An exposed protein surface that mixes greasy side chains with polar backbone poses a double problem: a binder must cover the first without stranding the second away from water. The site here was such a surface, on the reverse transcriptase zinc-binding domain-containing protein of Cannabis sativa, and the binder was a nanobody. All structures and binding outcomes were computed rather than measured.

Target sequence: MRKAVECTQSWIVFSLMKAAHKVDYARNIWNRMVLPKHRFIGWQIVNNQLLTRDNLSRFLSISSPLCPVCCRENESHQHLFVHCCFTRKLTCEITKWCGQFDWPDDLNRWFSKAANNMQERIINTVILATLYTVWTNRNSCIFELSCKTVCTLSKEIKSCVKFRCLMGCNGGKGKLDRYICNLVLSAGSRTAAVL

Starting nanobody: EVQLVESGGGLVQAGGFLRLSCELRGSTFSTAFMAWFRQAPGKEREFVAGMAGLILYAEFVKGRFTISRDNAKSTVYLQMSSLKPEDTAIYFCARLKDARYFSLDEDNYYWGRGTQVTVSS

Predicted starting complex, target first:
């Protein structure tokens, strides 16, 4: 028996999404700068498929319905990714870094929008990287008892996005290239201010 | 290098009790999500119970089984009571490989060899 580590069925679904087609209700995940694993989690969010505690309780008996990160409200996709106080602190740090955008308050509506320019594509990349990071950290809190701070997560998100922007940047794109380059070259170098 | 050593299976009469044990070797135990699955003849392997930062039970358990752990012994337990003939199966101990990608899919776990539980009427 092969020891197909971690990826067998999920990779098949992910490959089909990557290759098959774009759908209208998920246009914001179709973006070459977005890591495939971030896109897959985004797809699961739009389809309400992640195993948040509201979904787990439909087929398993669970010890608590509360969000494992904030412990204040029942966990759903909308709570974890939008309203959870930990997530809001994280998204606040990220939006300060990116400037001039608000975190989506309705993820389904946001997923259906189209990105019309490079700045919007980068913001979508930031949002999807953040959603992925929120999810994987939430899982580590519960199933590995290992939680990262807002500061640590924000640095990871910024580093990932800067790398993806560099991979997608073709150079010589005028003012938008300068804005993108400034964003990428900004280390979040307000490390002292972010503390 | 990761080893899961199950014990405690056997033959028991309906209504009876069994306690399954599983020792984890070669990996971190105290923070790990540890689980029990079972596989009846001709059926797919199914989740029974699991624990780490939360405790999960399959609906069919209905309070009859209790999962617990002893971090000093790196051992997870499944206390089974009110056993029914339909609980007859091979019971497998499992350790989640990567907590970031929690699922109930077989590919996400390290597996023990299993221990047979047979419940006679």
């Amino acid at each position: 028996m092969r020891k197909a580590v971690e990826c067998t069925q999920s990779w098949i679904v992910f490959s089909l999404m990557k290759a098959a087609h774009k759908v209208d209700y998920a246009r914001n995940i179709w973006n070459r700068m977005v890591l495939p694993k971030h896109r897959f989690i985004g797809w699961q969010i739009v389809n309400n498929q992640l195993l948040t505690r509201d979904n787990l309780s439909r087929f398993l008996s669970i010890s608590s319905p509360l969000c494992p990160v904030c412990c204040r409200e029942n966990e759903s996709h909308q709570h974890l990714f939008v309203h959870c106080c930990f997530t809001r602190k994280l998204t606040c740090e990220i939006t300060k870094w990116c400037g001039q955008f608000d975190w989506p308050d309705d993820l389904n509506r946001w997923f259906s929008k189209a990105a019309n320019n490079m700045q919007e594509r980068i913001i979508n990349t930031v949002i999807l990287a953040t959603l992925y990071t929120v999810w994987t950290n939430r899982n580590s809190c519960i199933f590995e008892l290992s939680c990262k701070t807002v500061c640590t997560l924000s640095k990871e998100i910024k580093s990932c996005v800067k790398f993806r922007c560099l991979m997608g940047c073709n150079g010589g794109k005028g003012k938008l290239d300068r804005y993108i380059c400034n964003l990428v070259l900004s280390a979040g170098s307000r490390t002292a201010a972010v503390l | 290098e990761v080893q899961l050593v199950e014990s405690g299976g056997g033959l028991v009469q309906a209504g009876g009790f069994l306690r399954l044990s599983c020792e984890l070797r070669g990996s971190t135990f105290s923070t790990a999500f540890m689980a029990w699955f079972r596989q009846a003849p001709g059926k797919e392997r199914e989740f029974v119970a699991g624990m780490a930062g939360l405790i999960l039970y399959a609906e069919f358990v209905k309070g009859r089984f209790t999962i617990s752990r002893d971090n000093a012994k790196s051992t997870v337990y499944l206390q089974m009571s009110s056993l029914k003939p339909e609980d007859t199966a091979i019971y497998f101990c499992a350790r989640l490989k990567d907590a970031r990608y929690f699922s109930l899919d077989e590919d996400n776990y390290y597996w023990g060899r299993g221990t047979q539980v047979t419940v006679s009427s």

Numbering ran sequentially along each chain, without an antibody scheme. In the starting model, the nanobody's three binding loops converged on target F143, through F33 in CDR1, A52 in CDR2, and L96, A99 and F102 in CDR3. CDR2 also formed backbone hydrogen bonds with target S61, S63 and I142. Each candidate was compared with its parent, the best design up to that point.

The first candidate combined F33L in CDR1 with Y101I and D107Y in CDR3, and predicted binding weakened greatly. Binder F33 had lain against target F143 and bonded to its backbone, Y101 had hydrogen-bonded to target Y132, and D107 had lacked a steady partner. The candidate could not be placed reliably, and no single mutation could be blamed.

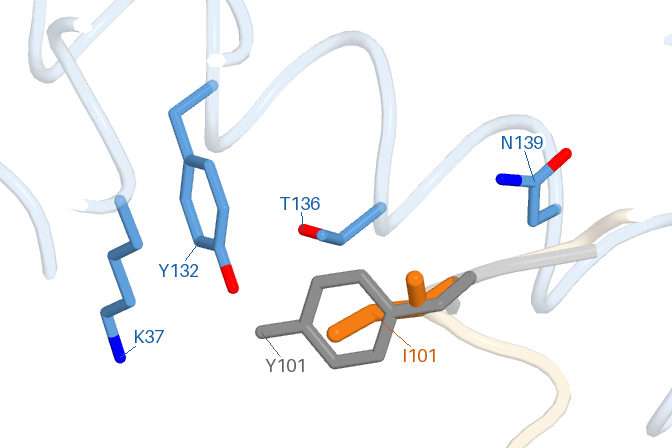
Y101I is shown near target K37, Y132, T136 and N139, with the old side chain gray, the new one orange and target residues blue. Dashes in these pictures mark polar contacts in a single prediction; some don't hold up in repeat predictions, and the text doesn't count them.

F102W, in CDR3, probably made a better binder, according to the prediction. The phenylalanine had touched target L51 and F143; tryptophan kept both and reached target L56, suggesting that its larger ring filled this hydrophobic patch more fully. Elsewhere, binder L54 gained target I62, while T31 lost target E144. This candidate became the parent.

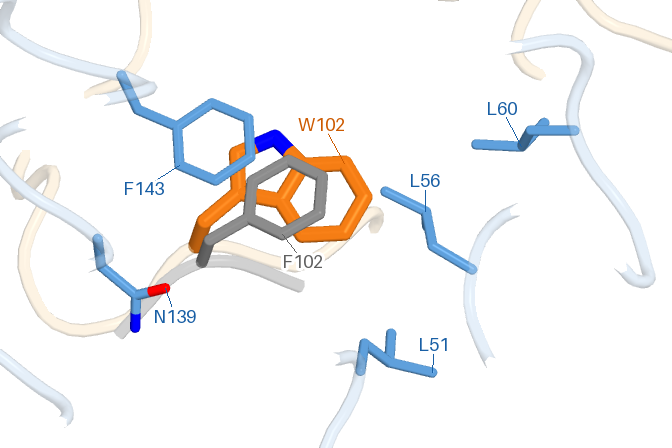
F102W is shown among target L51, L56, L60, N139 and F143.

G53R, in CDR2, read as a large loss in predicted affinity. The arginine kept glycine's backbone bond to target I142 and added packing against I142 and L145. However, binder L54 lost target I62, I55 lost a hydrogen bond to target S63, and L96 left target F143. Accommodating the long side chain may have displaced its neighbours.

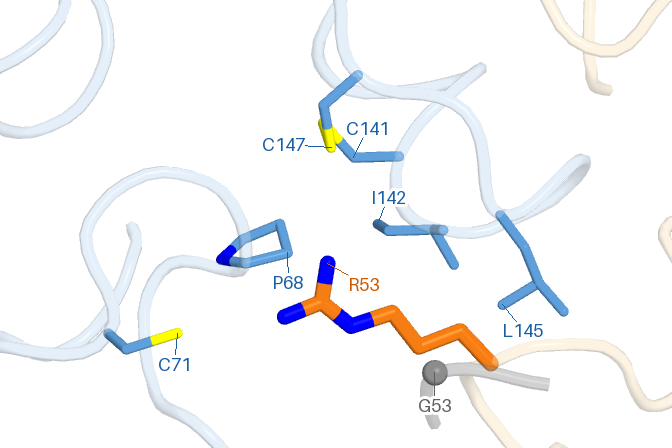
Binder G53R is shown beside target C141, I142, L145 and C147.

With F33I, the modelled hold on the target loosened sharply. The parent's CDR1 ring had rested on target F143, whereas the isoleucine candidate found no dependable docking position. A branched aliphatic side chain is also greasy, but perhaps could not replace a flat aromatic face.

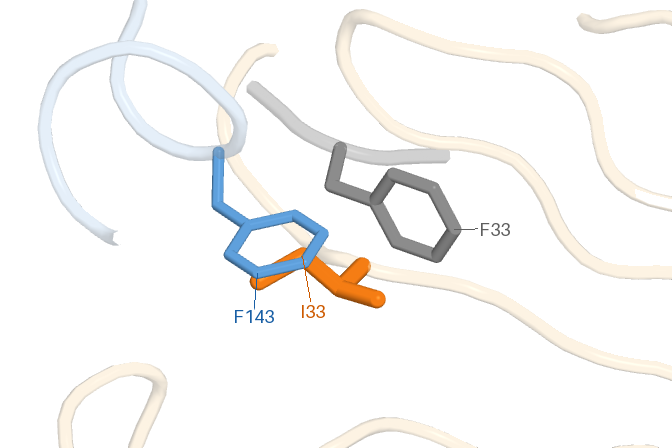
F33I is shown with target F143.

W102L sent predicted affinity far down. Tryptophan had spanned target L51, L56 and F143, and with leucine no trustworthy complex emerged. The order at this CDR3 position, tryptophan over phenylalanine with leucine poorly tolerated, suggested a need for a broad ring.

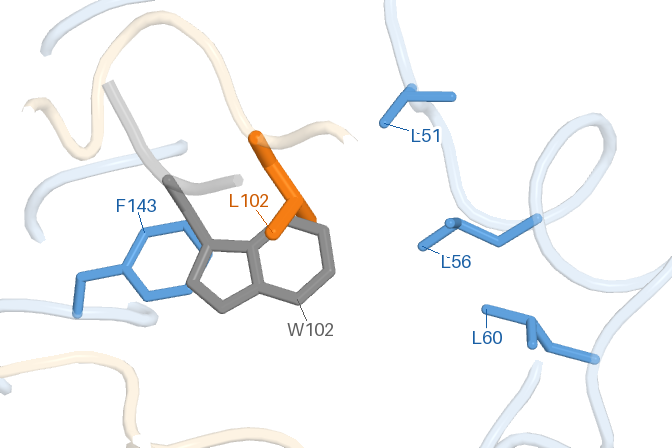
W102L is shown among target L51, L56, L60 and F143.

Together, the CDR2 mutations A52P, L56K and Y57H greatly weakened predicted binding. In the parent, A52 had touched target F143, binder L56 had met target L60 and I62, and Y57 had paired backbones with target S61. The new placement was uncertain. Proline could have strained the loop, or lysine brought charge into a greasy patch, but neither effect was isolated.

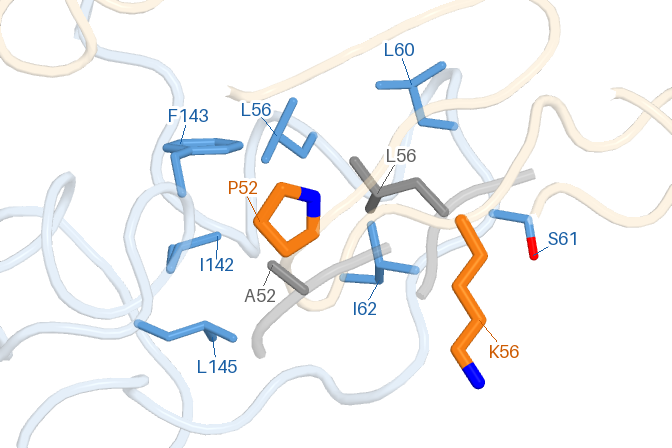
Binder L56K and A52P are shown with target residues including L60, I62, I142 and F143.

F33Y gave what was expected to be a worse binder. Tyrosine preserved both the packing and the backbone bond with target F143, so the contacts did not explain the drop. One possibility was that the added hydroxyl lost water without finding a partner.

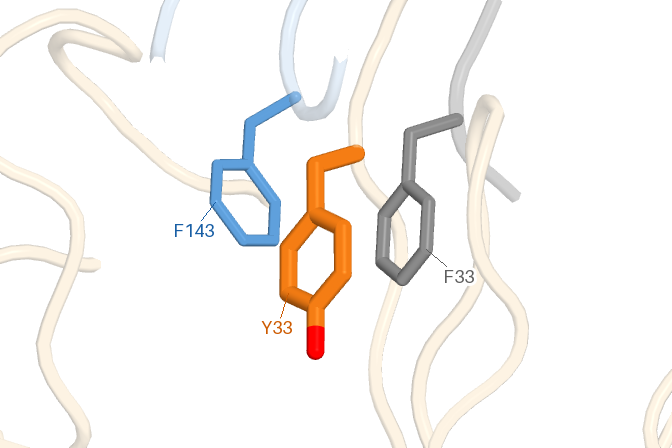
F33Y is shown beside target F143.

For I55N, in CDR2, the computed reading was probably no real difference. Isoleucine had hydrogen-bonded through its backbone to target S63, while asparagine only grazed target S61, I62 and S63. Why the fainter contact cost nothing evident was unclear, and the parent kept I55.

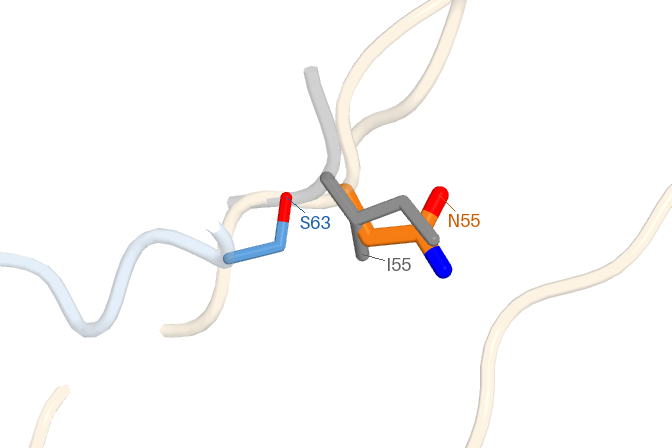
I55N is shown next to target S63.

With L96R, in CDR3, the predicted grip became far looser. Leucine had helped surround target F143, and the arginine candidate had no credible bound arrangement. A long, charged side chain was plausibly costly to fit into that nonpolar cluster.

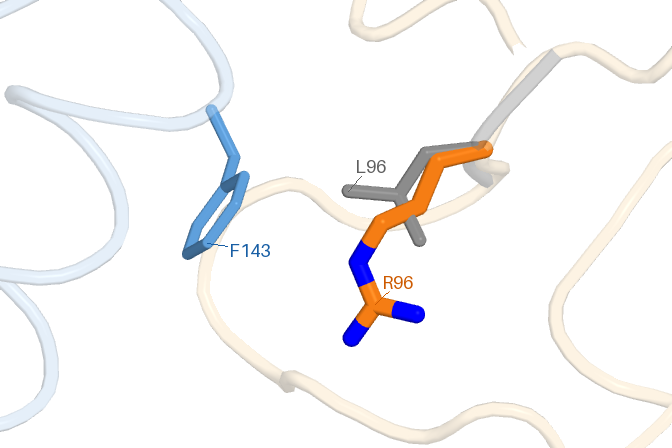
L96R is overlaid on the parent's pose, near target F143.

The CDR3 combination D98S, A99G and D105N moved predicted affinity up. S98 hydrogen-bonded to target E144, where aspartate had made no steady contact. G99 traded alanine's packing on target F143 and E144 for a backbone bond to E144, and position 105 still had no regular partner.

Around them, binder Y101 gained target N139 and F143, and W102 gained target L60, while L54 lost target I142 and R100 lost target T136 and N139. Removing negative charge near a glutamate may have helped, as may glycine's flexibility, but the credit could not be divided. All three mutations were carried forward.

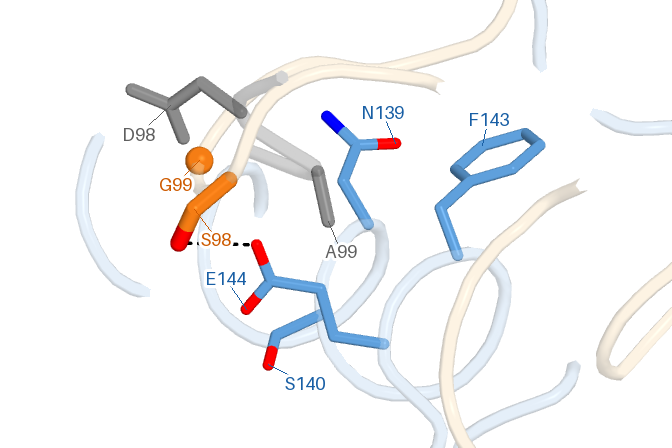
A99G and D98S are shown with target N139, S140, F143 and E144.

Y101N probably made a worse binder, by the calculation. Tyrosine had rested against target N139 and F143; asparagine kept N139 and met target W135, but gave up F143. The small amide seemed a poor exchange for a ring beside that phenylalanine.

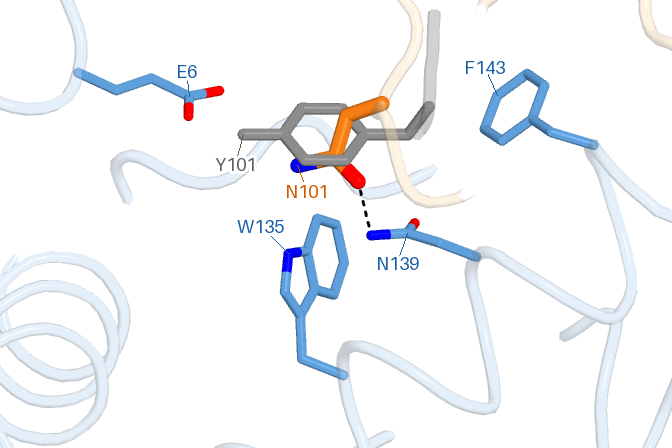
Y101N is shown with target E6, W135, N139 and F143.

The verdict on G99S was a large predicted loss in affinity. Where glycine had offered a backbone bond to target E144, serine hydrogen-bonded to it and pressed against target N139, F143 and E144. Binder T31 also regained E144, but S98 lost its bond there and Y101 lost target N139 and F143. Even a small side chain apparently rearranged the loop at its neighbours' expense.

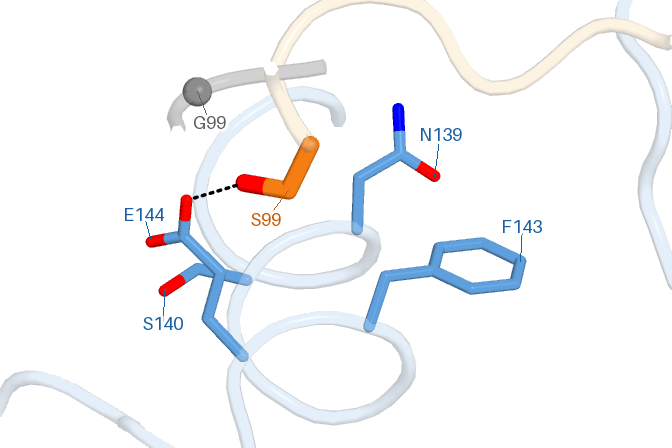
G99S is shown near target N139, S140, F143 and E144.

L56M, in the binder's CDR2, strengthened predicted binding. Leucine had contacted target L60 and I62, whereas methionine contacted L60 and the target's own L56. Its flexible, unbranched chain may have reached further into the patch while staying nonpolar. This candidate became the parent.

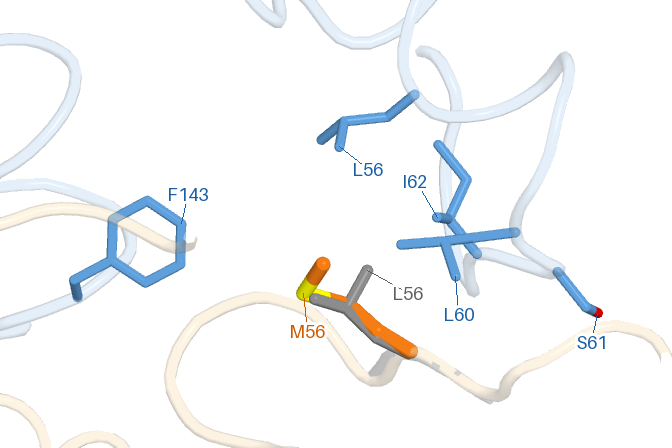
Binder L56M is shown among target L56, L60, S61, I62 and F143.

With A58L, the computed hold slackened greatly. This CDR2 alanine had only brushed target L60, and the leucine candidate could not be docked with confidence. Light contact need not mean spare room, and the extra bulk may have crowded the interface or the nanobody itself.

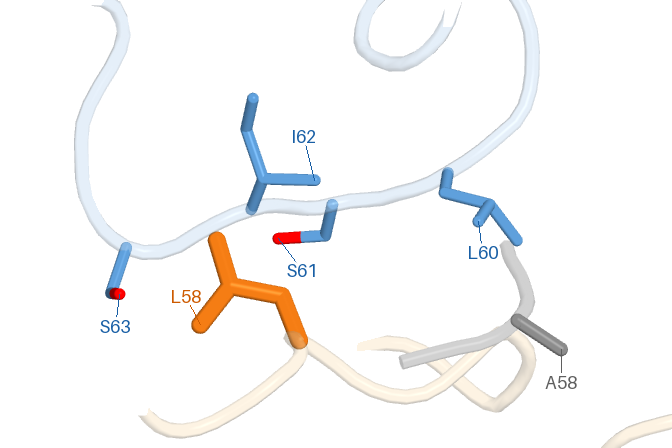
A58L is overlaid on the parent's pose, beside target L60, S61, I62 and S63.

L54V, also in CDR2, brought predicted affinity down. Leucine had covered target R53, I62, S63 and S64, while valine touched target R53 and I142. Binder M56 gained target I62, but I55 lost its packing on target S63. The shorter side chain probably left this target loop less well covered.

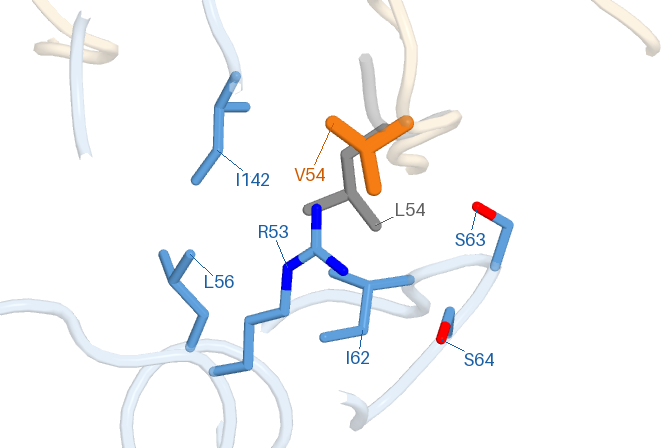
L54V is shown with target R53, L56, I62, S63, S64 and I142.

R100N, in CDR3, left predicted binding essentially unchanged. Arginine had by now only skimmed target F143, and asparagine made similarly faint contact with target F143 and E144. Neither seemed to contribute much, and R100 stayed.

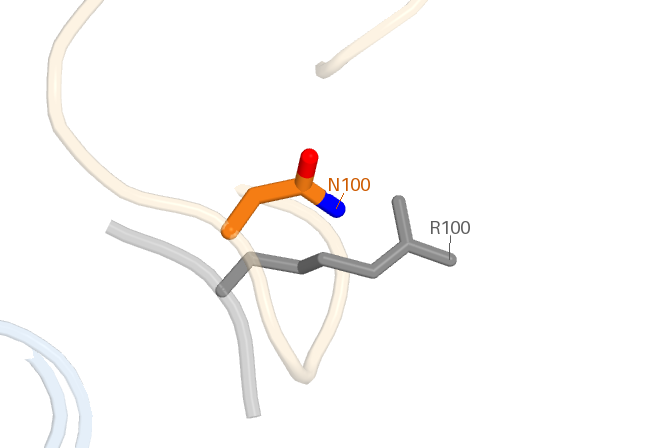
R100N is shown with no target residue close enough to draw.

I55T yielded a CDR2 variant expected to bind worse. Threonine retained the backbone hydrogen bonds to target S63 but lost isoleucine's packing there, while binder A52 gained target L145 and M56 gained target I62. The lost packing may have mattered in this parent, although asparagine's neutrality in an earlier one argued against a strict need for isoleucine.

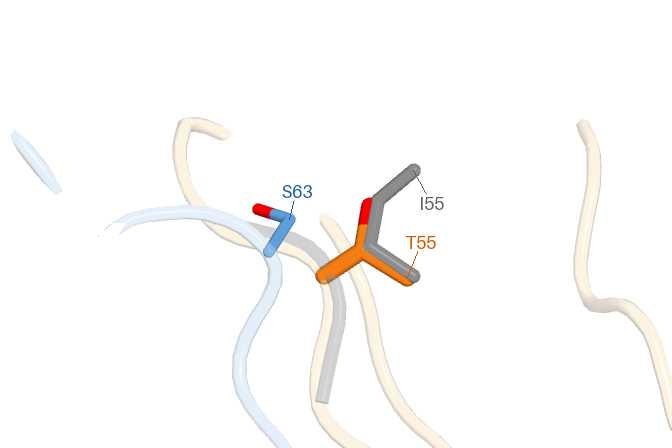
I55T is shown beside target S63.

S30D, Y57S and L96Y, one in each loop, together read as a steep loss in predicted affinity. Binder S30 had scarcely reached target L145, Y57 had bonded to the backbone of target S61, and L96 had leaned on target F143. Without a reliable model of the new complex, the cause remained unresolved.

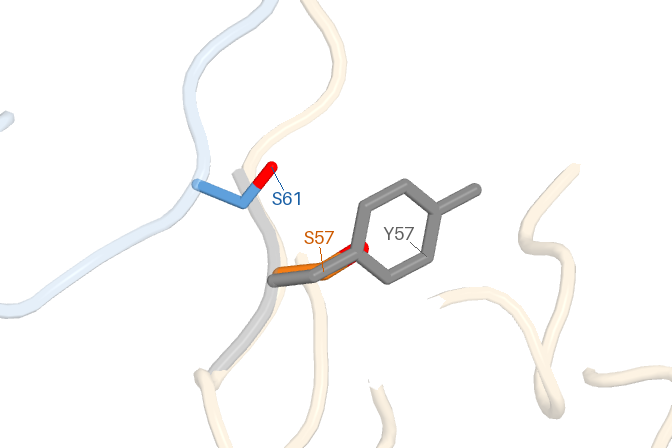
Y57S is overlaid on the parent's pose, next to target S61.

The best design carried L56M, D98S, A99G, F102W and D105N. It was predicted to bind far better than the start, with a confidently modelled interface.

Final nanobody: EVQLVESGGGLVQAGGFLRLSCELRGSTFSTAFMAWFRQAPGKEREFVAGMAGLIMYAEFVKGRFTISRDNAKSTVYLQMSSLKPEDTAIYFCARLKSGRYWSLNEDNYYWGRGTQVTVSS

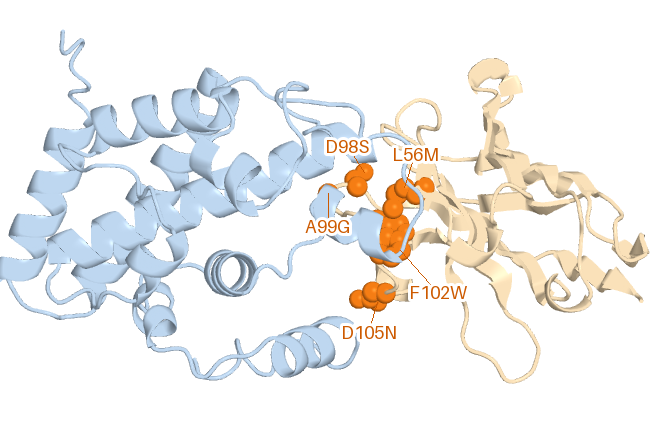
The whole final complex is shown with the target pale blue, the binder pale orange and the mutated side chains as orange spheres.

Overall, the predictions favored a nonpolar enclosure around target F143, built from binder F33, L96, Y101 and W102. Phenylalanine did best at 33, tyrosine beat a small amide at 101, and tryptophan at 102 extended the cover to target L51, F59 and L60. In CDR2, they favored methionine at 56 against target L56 and L60, and leucine at 54 along the neighbouring target loop, with framework F47 also meeting target L60. The polar contacts came from backbone: binder G53, I55, Y57 and G99 bonded to target I142, S63, S61 and E144, respectively.

The predictions disfavored enlarging binder G53, A58 or G99, putting arginine at 96, and shrinking the side chains at 33, 54, 101 or 102. Position 100 tolerated asparagine, and position 55 gave mixed results. The favored design combined broad nonpolar side chains over the target's greasy patches with small residues where the backbone needed to approach closely.